Designing a nanobody against toxin HicA

How can a binder grip a largely helical surface where tyrosines and leucines sit among lysines, asparagines and other polar side chains? At this site on the toxin HicA, it has to cover nonpolar groups while offering partners to the polar groups that it takes out of water.

Target sequence: MDKKEIINKLTNNNKNIKYSYFCNIIESFGFVCKRQRGSHRIYSRIGISELINIQNVNGEVKPYQVKQFLYLVNKYNLEE

Starting nanobody: QVQLVETGGGLVQTGGSLRLSCKASGRTRSILLVGWFRQAPGKERDFVAKIEWVTRETTYADSVKGRFTISRDNASNMVYLLMNNLKPEDTAVYYCAAKTSFGEIDTRVSDYDYWGQGTQVTVSS

Backbone model:
């Protein structure tokens, strides 16, 4: 799936996003899971100083976690 | 390093309308959201409205809901505040501000990293 299409979809809807789906998206953007602790995964990517903490909440992620990812995509121009 | 410049302030009569503009420049990809604040003489700087940079989701202070509209064109570095049905109590210096770091609280002055110099809005009786 085209990264731009994924970003457009998430930009228009950040609610009810499945946890496993979102983790797969993050990994397809080059992030690597560095730690998993209970319901949390911590992701990092070379060249990006911010970490992404993704929490599994009843099989979904919180909207603010989607917004944080979209912020990093925009800040670092990751759609390419 | 983001620079913000407000324009569009001025004198308007009660019931009138005014549109403020905020031009962002510099590292605008670092912007998480833009807010408008206002400060009346002798008062603290208060939250007015905010817009998410990417999603363009908006939030308003209760005192301006239904009267003020914050907007941003797609891919534009311009943020607008359309103020309708203005009242004397809306008289203030209006500031635009940019938040460039993630945080869950985003309606306080301390949550914003870059500020414009402000533009005066005066609403006469």
């Amino acid at each position: 799936m085209d990264k731009k299409e994924i970003i457009n979809k998430l930009t228009n809807n950040n609610k009810n996003i499945k946890y496993s789906y979102f983790c797969n998206i993050i990994e397809s953007f080059g992030f690597v899971c560095k730690r998993q602790r209970g319901s949390h995964r911590i992701y990092s990517r070379i060249g990006i100083s911010e970490l992404i903490n993704i929490q599994n909440v009843n099989g979904e992620v919180k909207p603010y976690q989607v917004k944080q990812f979209l912020y990093l995509v925009n800040k670092y121009n990751l759609e390419e | 390093q983001v620079q913000l410049v407000e324009t569009g302030g001025g004198l308007v009569q009660t019931g009138g309308s005014l549109r403020l503009s905020c031009k962002a420049s510099g590292r605008t990809r670092s912007i998480l959201l833009v807010g408008w604040f206002r400060q009346a003489p002798g008062k603290e700087r208060d939250f007015v409205a905010k817009i998410e940079w990417v999603t363009r989701e908006t939030t308003y202070a209760d005192s301006v809901k239904g009267r003020f509209t914050i907007s941003r064109d797609n891919a534009s570095n311009m943020v607008y505040l359309l103020m309708n049905n203005l009242k004397p109590e809306d008289t203030a210096v209006y500031y635009c501000a940019a938040k460039t770091s993630f945080g869950e609280i985003d309606t306080r002055v301390s949550d914003y990293d870059y500020w414009g110099q402000g533009t005066q809005v005066t609403v006469s009786s």

Residues are numbered sequentially along each chain, not by an antibody scheme. All structures and outcomes here are computed, and none has been tested in the laboratory. Each variant is made from, and compared with, the best design so far, called the baseline.

1. What does R29->Y do in the binder's CDR1? Predicted affinity falls. R29 hydrogen-bonds through its backbone to target N74 and rests against target N77, whereas the tyrosine variant has no reliably modelled binding position. A rigid ring may fit poorly where a flexible chain lay.

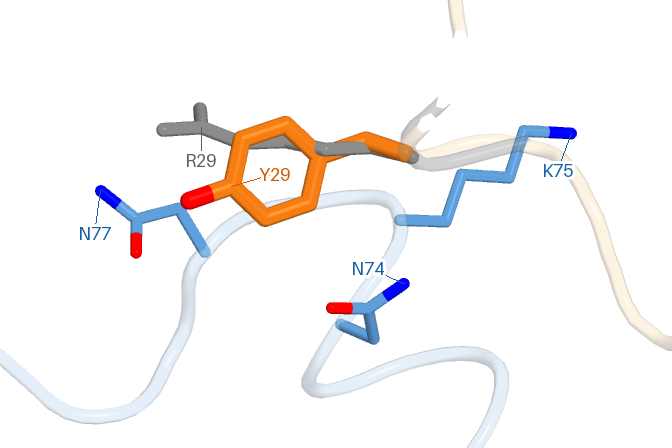
R29->Y is overlaid on the baseline pose, with the old side chain gray, the new one orange, and target N74, K75 and N77 blue. Here and below, any dashes link polar atoms that lie close in one sampled model; the description keeps to bonds found in a majority of the models.

2. How does an aliphatic replacement, R29->L, fare? This variant is less likely to bind, by the model. Its placement is uncertain, leaving the contacts with target N74 and N77 in doubt. Leucine may lack the reach or polarity that these amides favor.

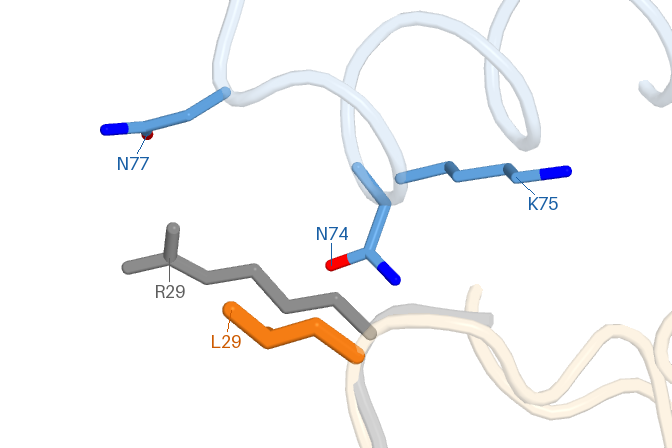
R29->L is shown with target N74, K75 and N77.

3. What follows from V54->T in CDR2? Predicted affinity falls. Valine lies against target N74, and with threonine the model settles on no dependable complex. The two side chains are similar in shape, which suggests that trading a methyl for a hydroxyl is the problem.

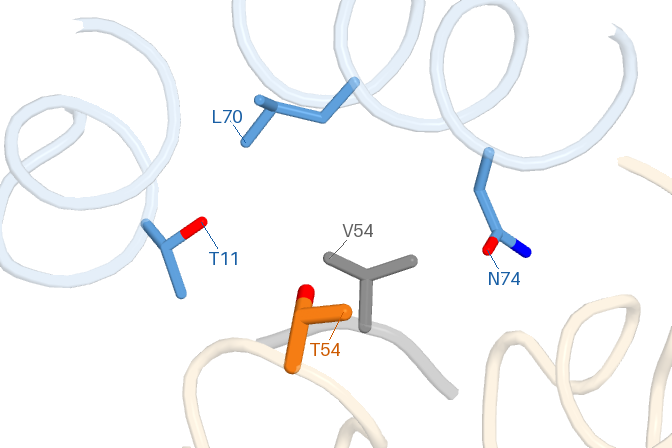
V54->T appears beside target T11, L70 and N74.

4. How does E57->P, also in CDR2, compare? The model makes binding less likely. Glutamate forms a hydrogen bond with target N14 and a salt bridge with K67, while the variant cannot be placed reliably. Proline removes the charge and restricts the backbone, and either could matter.

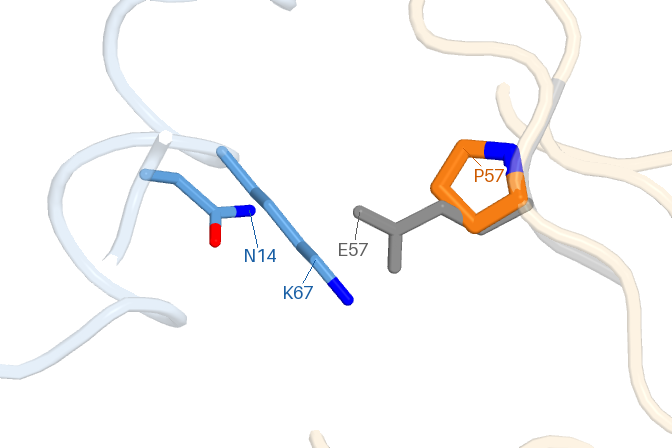
E57->P is drawn with target N14 and K67.

5. What happens with T100->Y in CDR3? Predicted affinity drops. The backbone of T100 hydrogen-bonds to target Y71, but the variant yields no convincing arrangement. Tyrosine has the same backbone groups, so its bulk may be disturbing the loop that presents them.

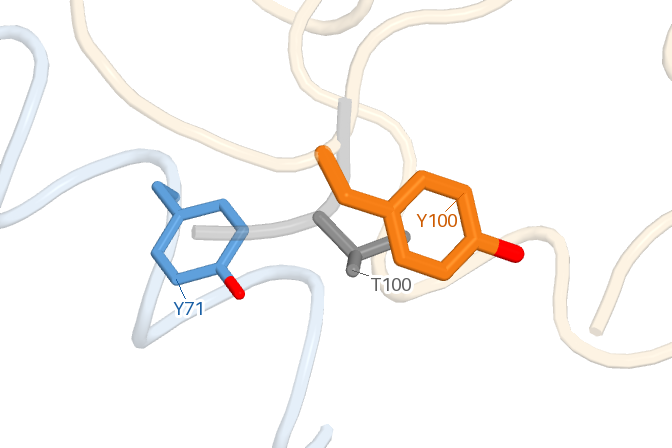
T100->Y is shown beside target Y71.

6. What is the effect of F102->M in CDR3? Predicted affinity rises, and this variant becomes the baseline. Phenylalanine meets only target Q68, whereas methionine lies against E50, Q68, Y71 and L72. Its flexible, nonpolar chain probably follows this surface more closely than a flat ring can.

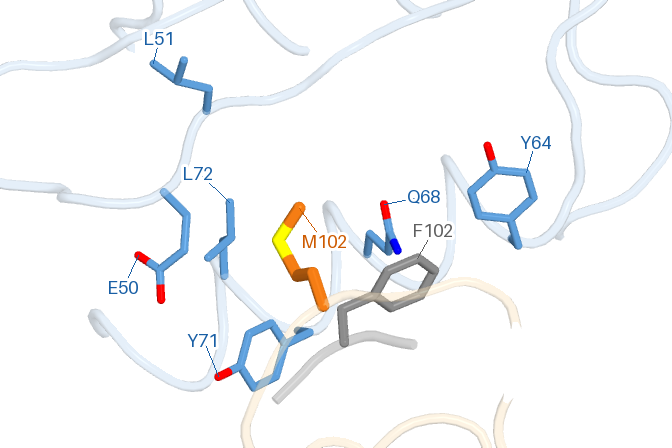
F102->M appears among target E50, L51, Y64, Q68, Y71 and L72.

7. How does the new baseline respond to S30->K in CDR1? It becomes less likely to bind, by the model. Serine makes a backbone hydrogen bond to target Y71 and touches K75, while lysine merely grazes Y71. Extra length or repulsion from target K75 could explain the loss.

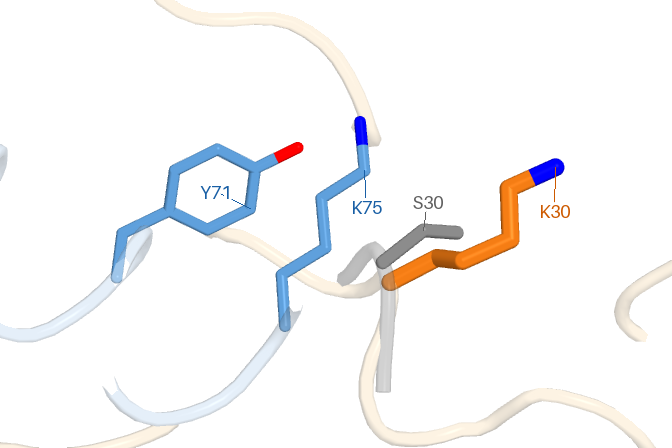
S30->K is drawn with target Y71 and K75.

8. What comes of pairing R29->S with S30->M? Predicted affinity falls sharply. In the baseline, binder R29 hydrogen-bonds with target N74, and binder S30 engages target Y71 and K75. The variant has no trustworthy pose. Disruption of this CDR1 stretch is plausible, but the blame cannot be divided between the mutations.

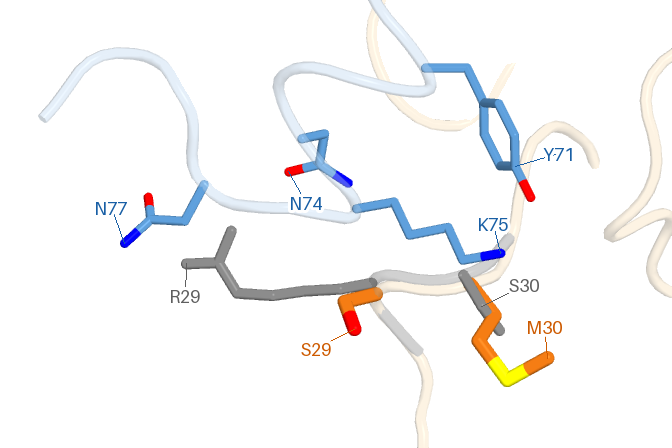
R29->S and S30->M are overlaid on the baseline pose near target Y71, N74, K75 and N77.

9. What does I105->G do in CDR3? Predicted affinity is essentially unchanged, and the baseline stays. Neither residue keeps a steady contact with the target, which may explain the tolerance. Binder E104 loses its contact with target Y64 at no evident net cost.

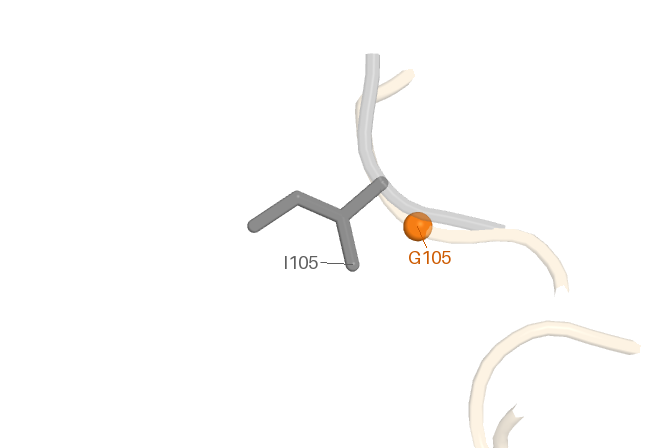
I105->G is shown with no target residue close enough to draw.

10. How do E52->T in CDR2 and T100->F in CDR3 fare together? The variant is much less likely to bind, by the model. E52 lies along target K67 and forms a salt bridge with it, and the T100 backbone bonds to target Y71. After mutation, no reliable complex emerges. A ring at position 100 recalls variant 5, although either mutation could be responsible.

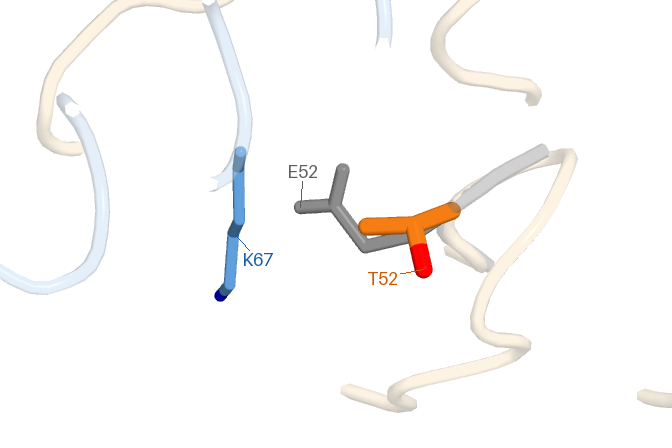
E52->T is overlaid on the baseline pose beside target K67.

11. What about R29->K, which keeps the positive charge? Predicted affinity falls. Arginine's hydrogen bonding with target N74, including to that residue's backbone, gives way to a lysine bond with target N77. Taken with the tyrosine and leucine results, this suggests that arginine's shape and bonding geometry matter beyond its charge.

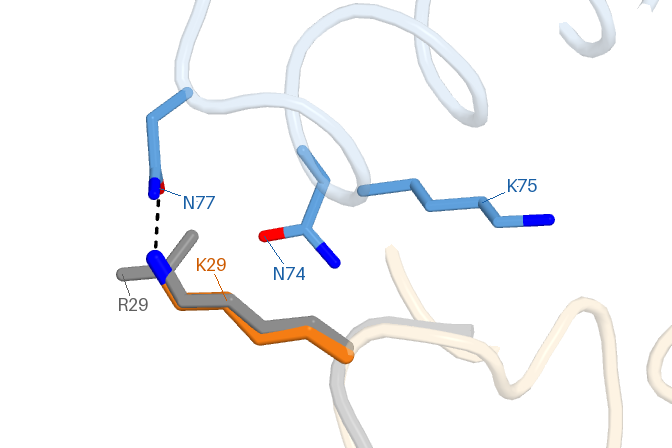
R29->K appears with target N74, K75 and N77.

12. What happens when L32->F in CDR1 accompanies I105->G? Predicted affinity rises sharply, and both mutations enter the baseline. Leucine touches only target Y71, while phenylalanine spans Y64, K67 and Y71. Binder M102 also gains a backbone hydrogen bond to target Q68. Since G105 makes no lasting contact and was neutral alone, the gain probably comes from the ring's broader fit against the tyrosines.

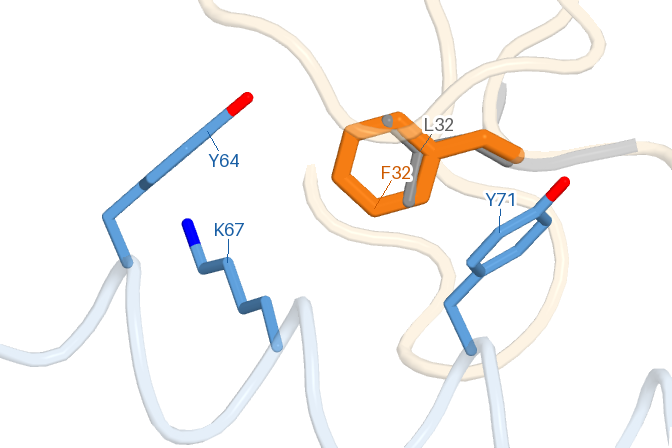
L32->F is shown with target Y64, K67 and Y71.

13. How does V54->I combined with T100->R compare? The model makes binding far less likely. Binder position 54 still touches target N74, and position 100 keeps its backbone bond to target Y71, so these contacts do not explain the result. Binder M102, however, gains target Y64 while losing E50, Y71 and its backbone bond to Q68. CDR3 may have shifted, though neither mutation is isolated as the cause.

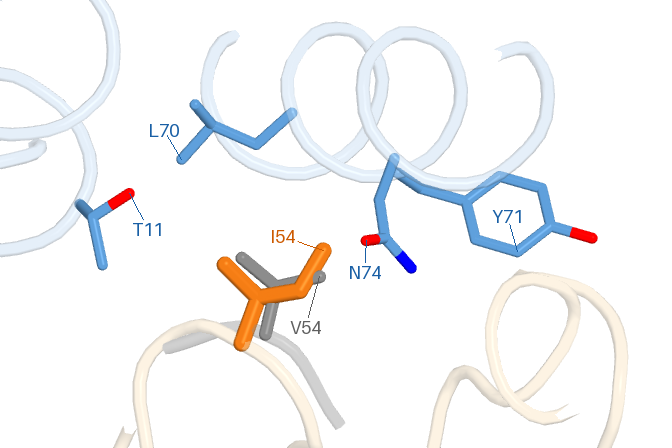
V54->I is drawn with target T11, L70, Y71 and N74.

14. What does M102->W bring? Predicted affinity falls. Tryptophan keeps target Q68 and Y71, lies against Y64 and K67, and hydrogen-bonds to Y64, while binder R29 picks up target K75 and N77. Methionine's contacts with target E50 and L72 disappear, as does its backbone bond to Q68. Like phenylalanine, tryptophan seems unable to reach where methionine does.

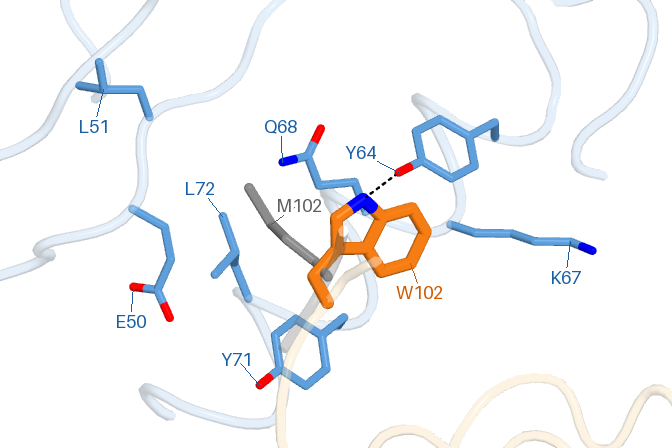
M102->W appears among target E50, L51, Y64, K67, Q68, Y71 and L72.

15. What results from E57->S in CDR2 with S101->I in CDR3? Predicted affinity falls steeply. E57 bonds to target N14 and K67, and S101 brushes target Y71, but neither replacement holds a consistent contact. Binder M102 also loses its backbone bond to target Q68. A need for the carboxylate would fit variant 4 too, though isoleucine may contribute.

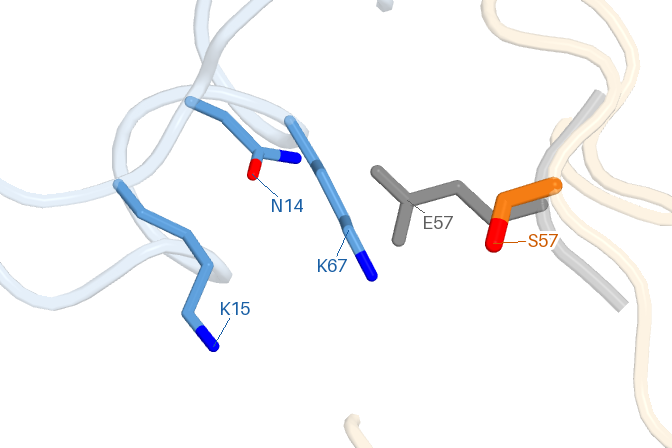
E57->S is shown with target N14, K15 and K67.

16. How does E52->W in CDR2 fare? The variant is more likely to bind, by the model, and becomes the baseline. Tryptophan gives up the salt bridge to target K67 but stays against that residue and adds Y64. Binder F32 now reaches target Q68, and binder V54 reaches target L70. The wider packing apparently outweighs the lost charge pair.

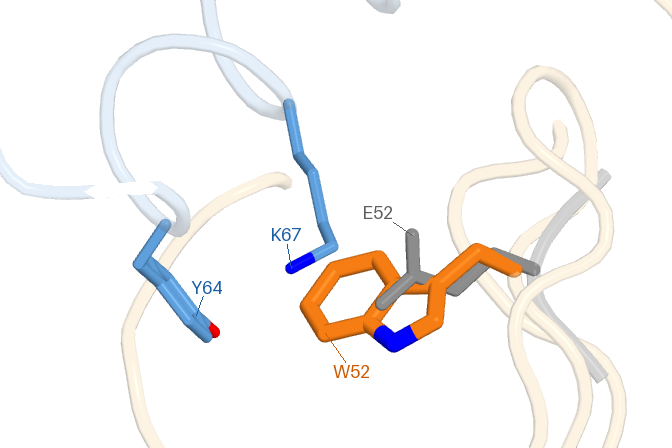
E52->W is drawn beside target Y64 and K67.

17. What does adding a hydroxyl through F32->Y do? Predicted affinity falls, so phenylalanine stays. Both rings meet target Q68 and Y71, but tyrosine loses the contact with Y64. Its hydroxyl may crowd the site or be costly to bury.

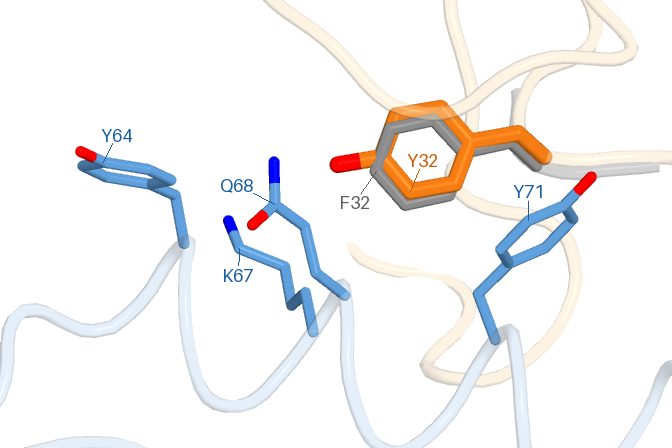
F32->Y appears with target Y64, K67, Q68 and Y71.

The best design is variant 16, which carries L32->F, E52->W, F102->M and I105->G. Its predicted affinity is far above that of the starting nanobody, and its interface is modelled with confidence.

Final sequence: QVQLVETGGGLVQTGGSLRLSCKASGRTRSIFLVGWFRQAPGKERDFVAKIWWVTRETTYADSVKGRFTISRDNASNMVYLLMNNLKPEDTAVYYCAAKTSMGEGDTRVSDYDYWGQGTQVTVSS

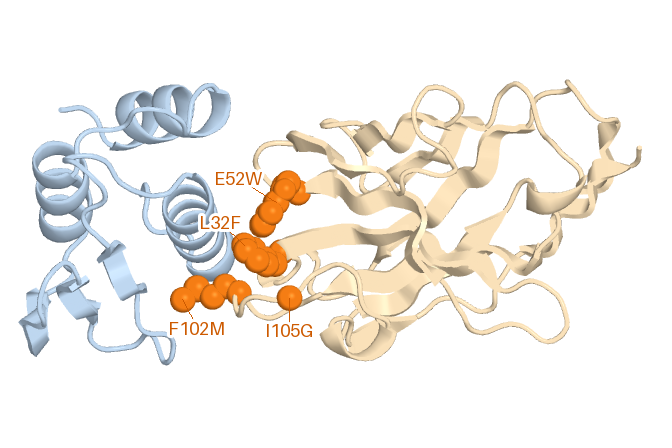
The final complex shows the target in pale blue and the binder in pale orange, with side chains that differ from the start as orange spheres.

The predictions favor a binder that covers the target helix around Y64, K67, Q68 and Y71 with well-fitted, largely nonpolar side chains. On the binder, that means phenylalanine at 32, tryptophan at 52, valine at 54 against target L70 and N74, and a flexible methionine at 102 reaching target E50 and L72.

They also favor keeping the surrounding polar contacts. Binder R29 bonds to target N74, and binder E57 pairs with target N14, K15 and K67. The small binder residues S30 and T100 offer their backbones to target Y71, as binder G103 does to target Y64.

The changes that the predictions disfavor are replacing R29, even with lysine, removing the acid at 57, putting large side chains at 30 or 100, introducing a hydroxyl at 32 or 54, and placing a ring at 102.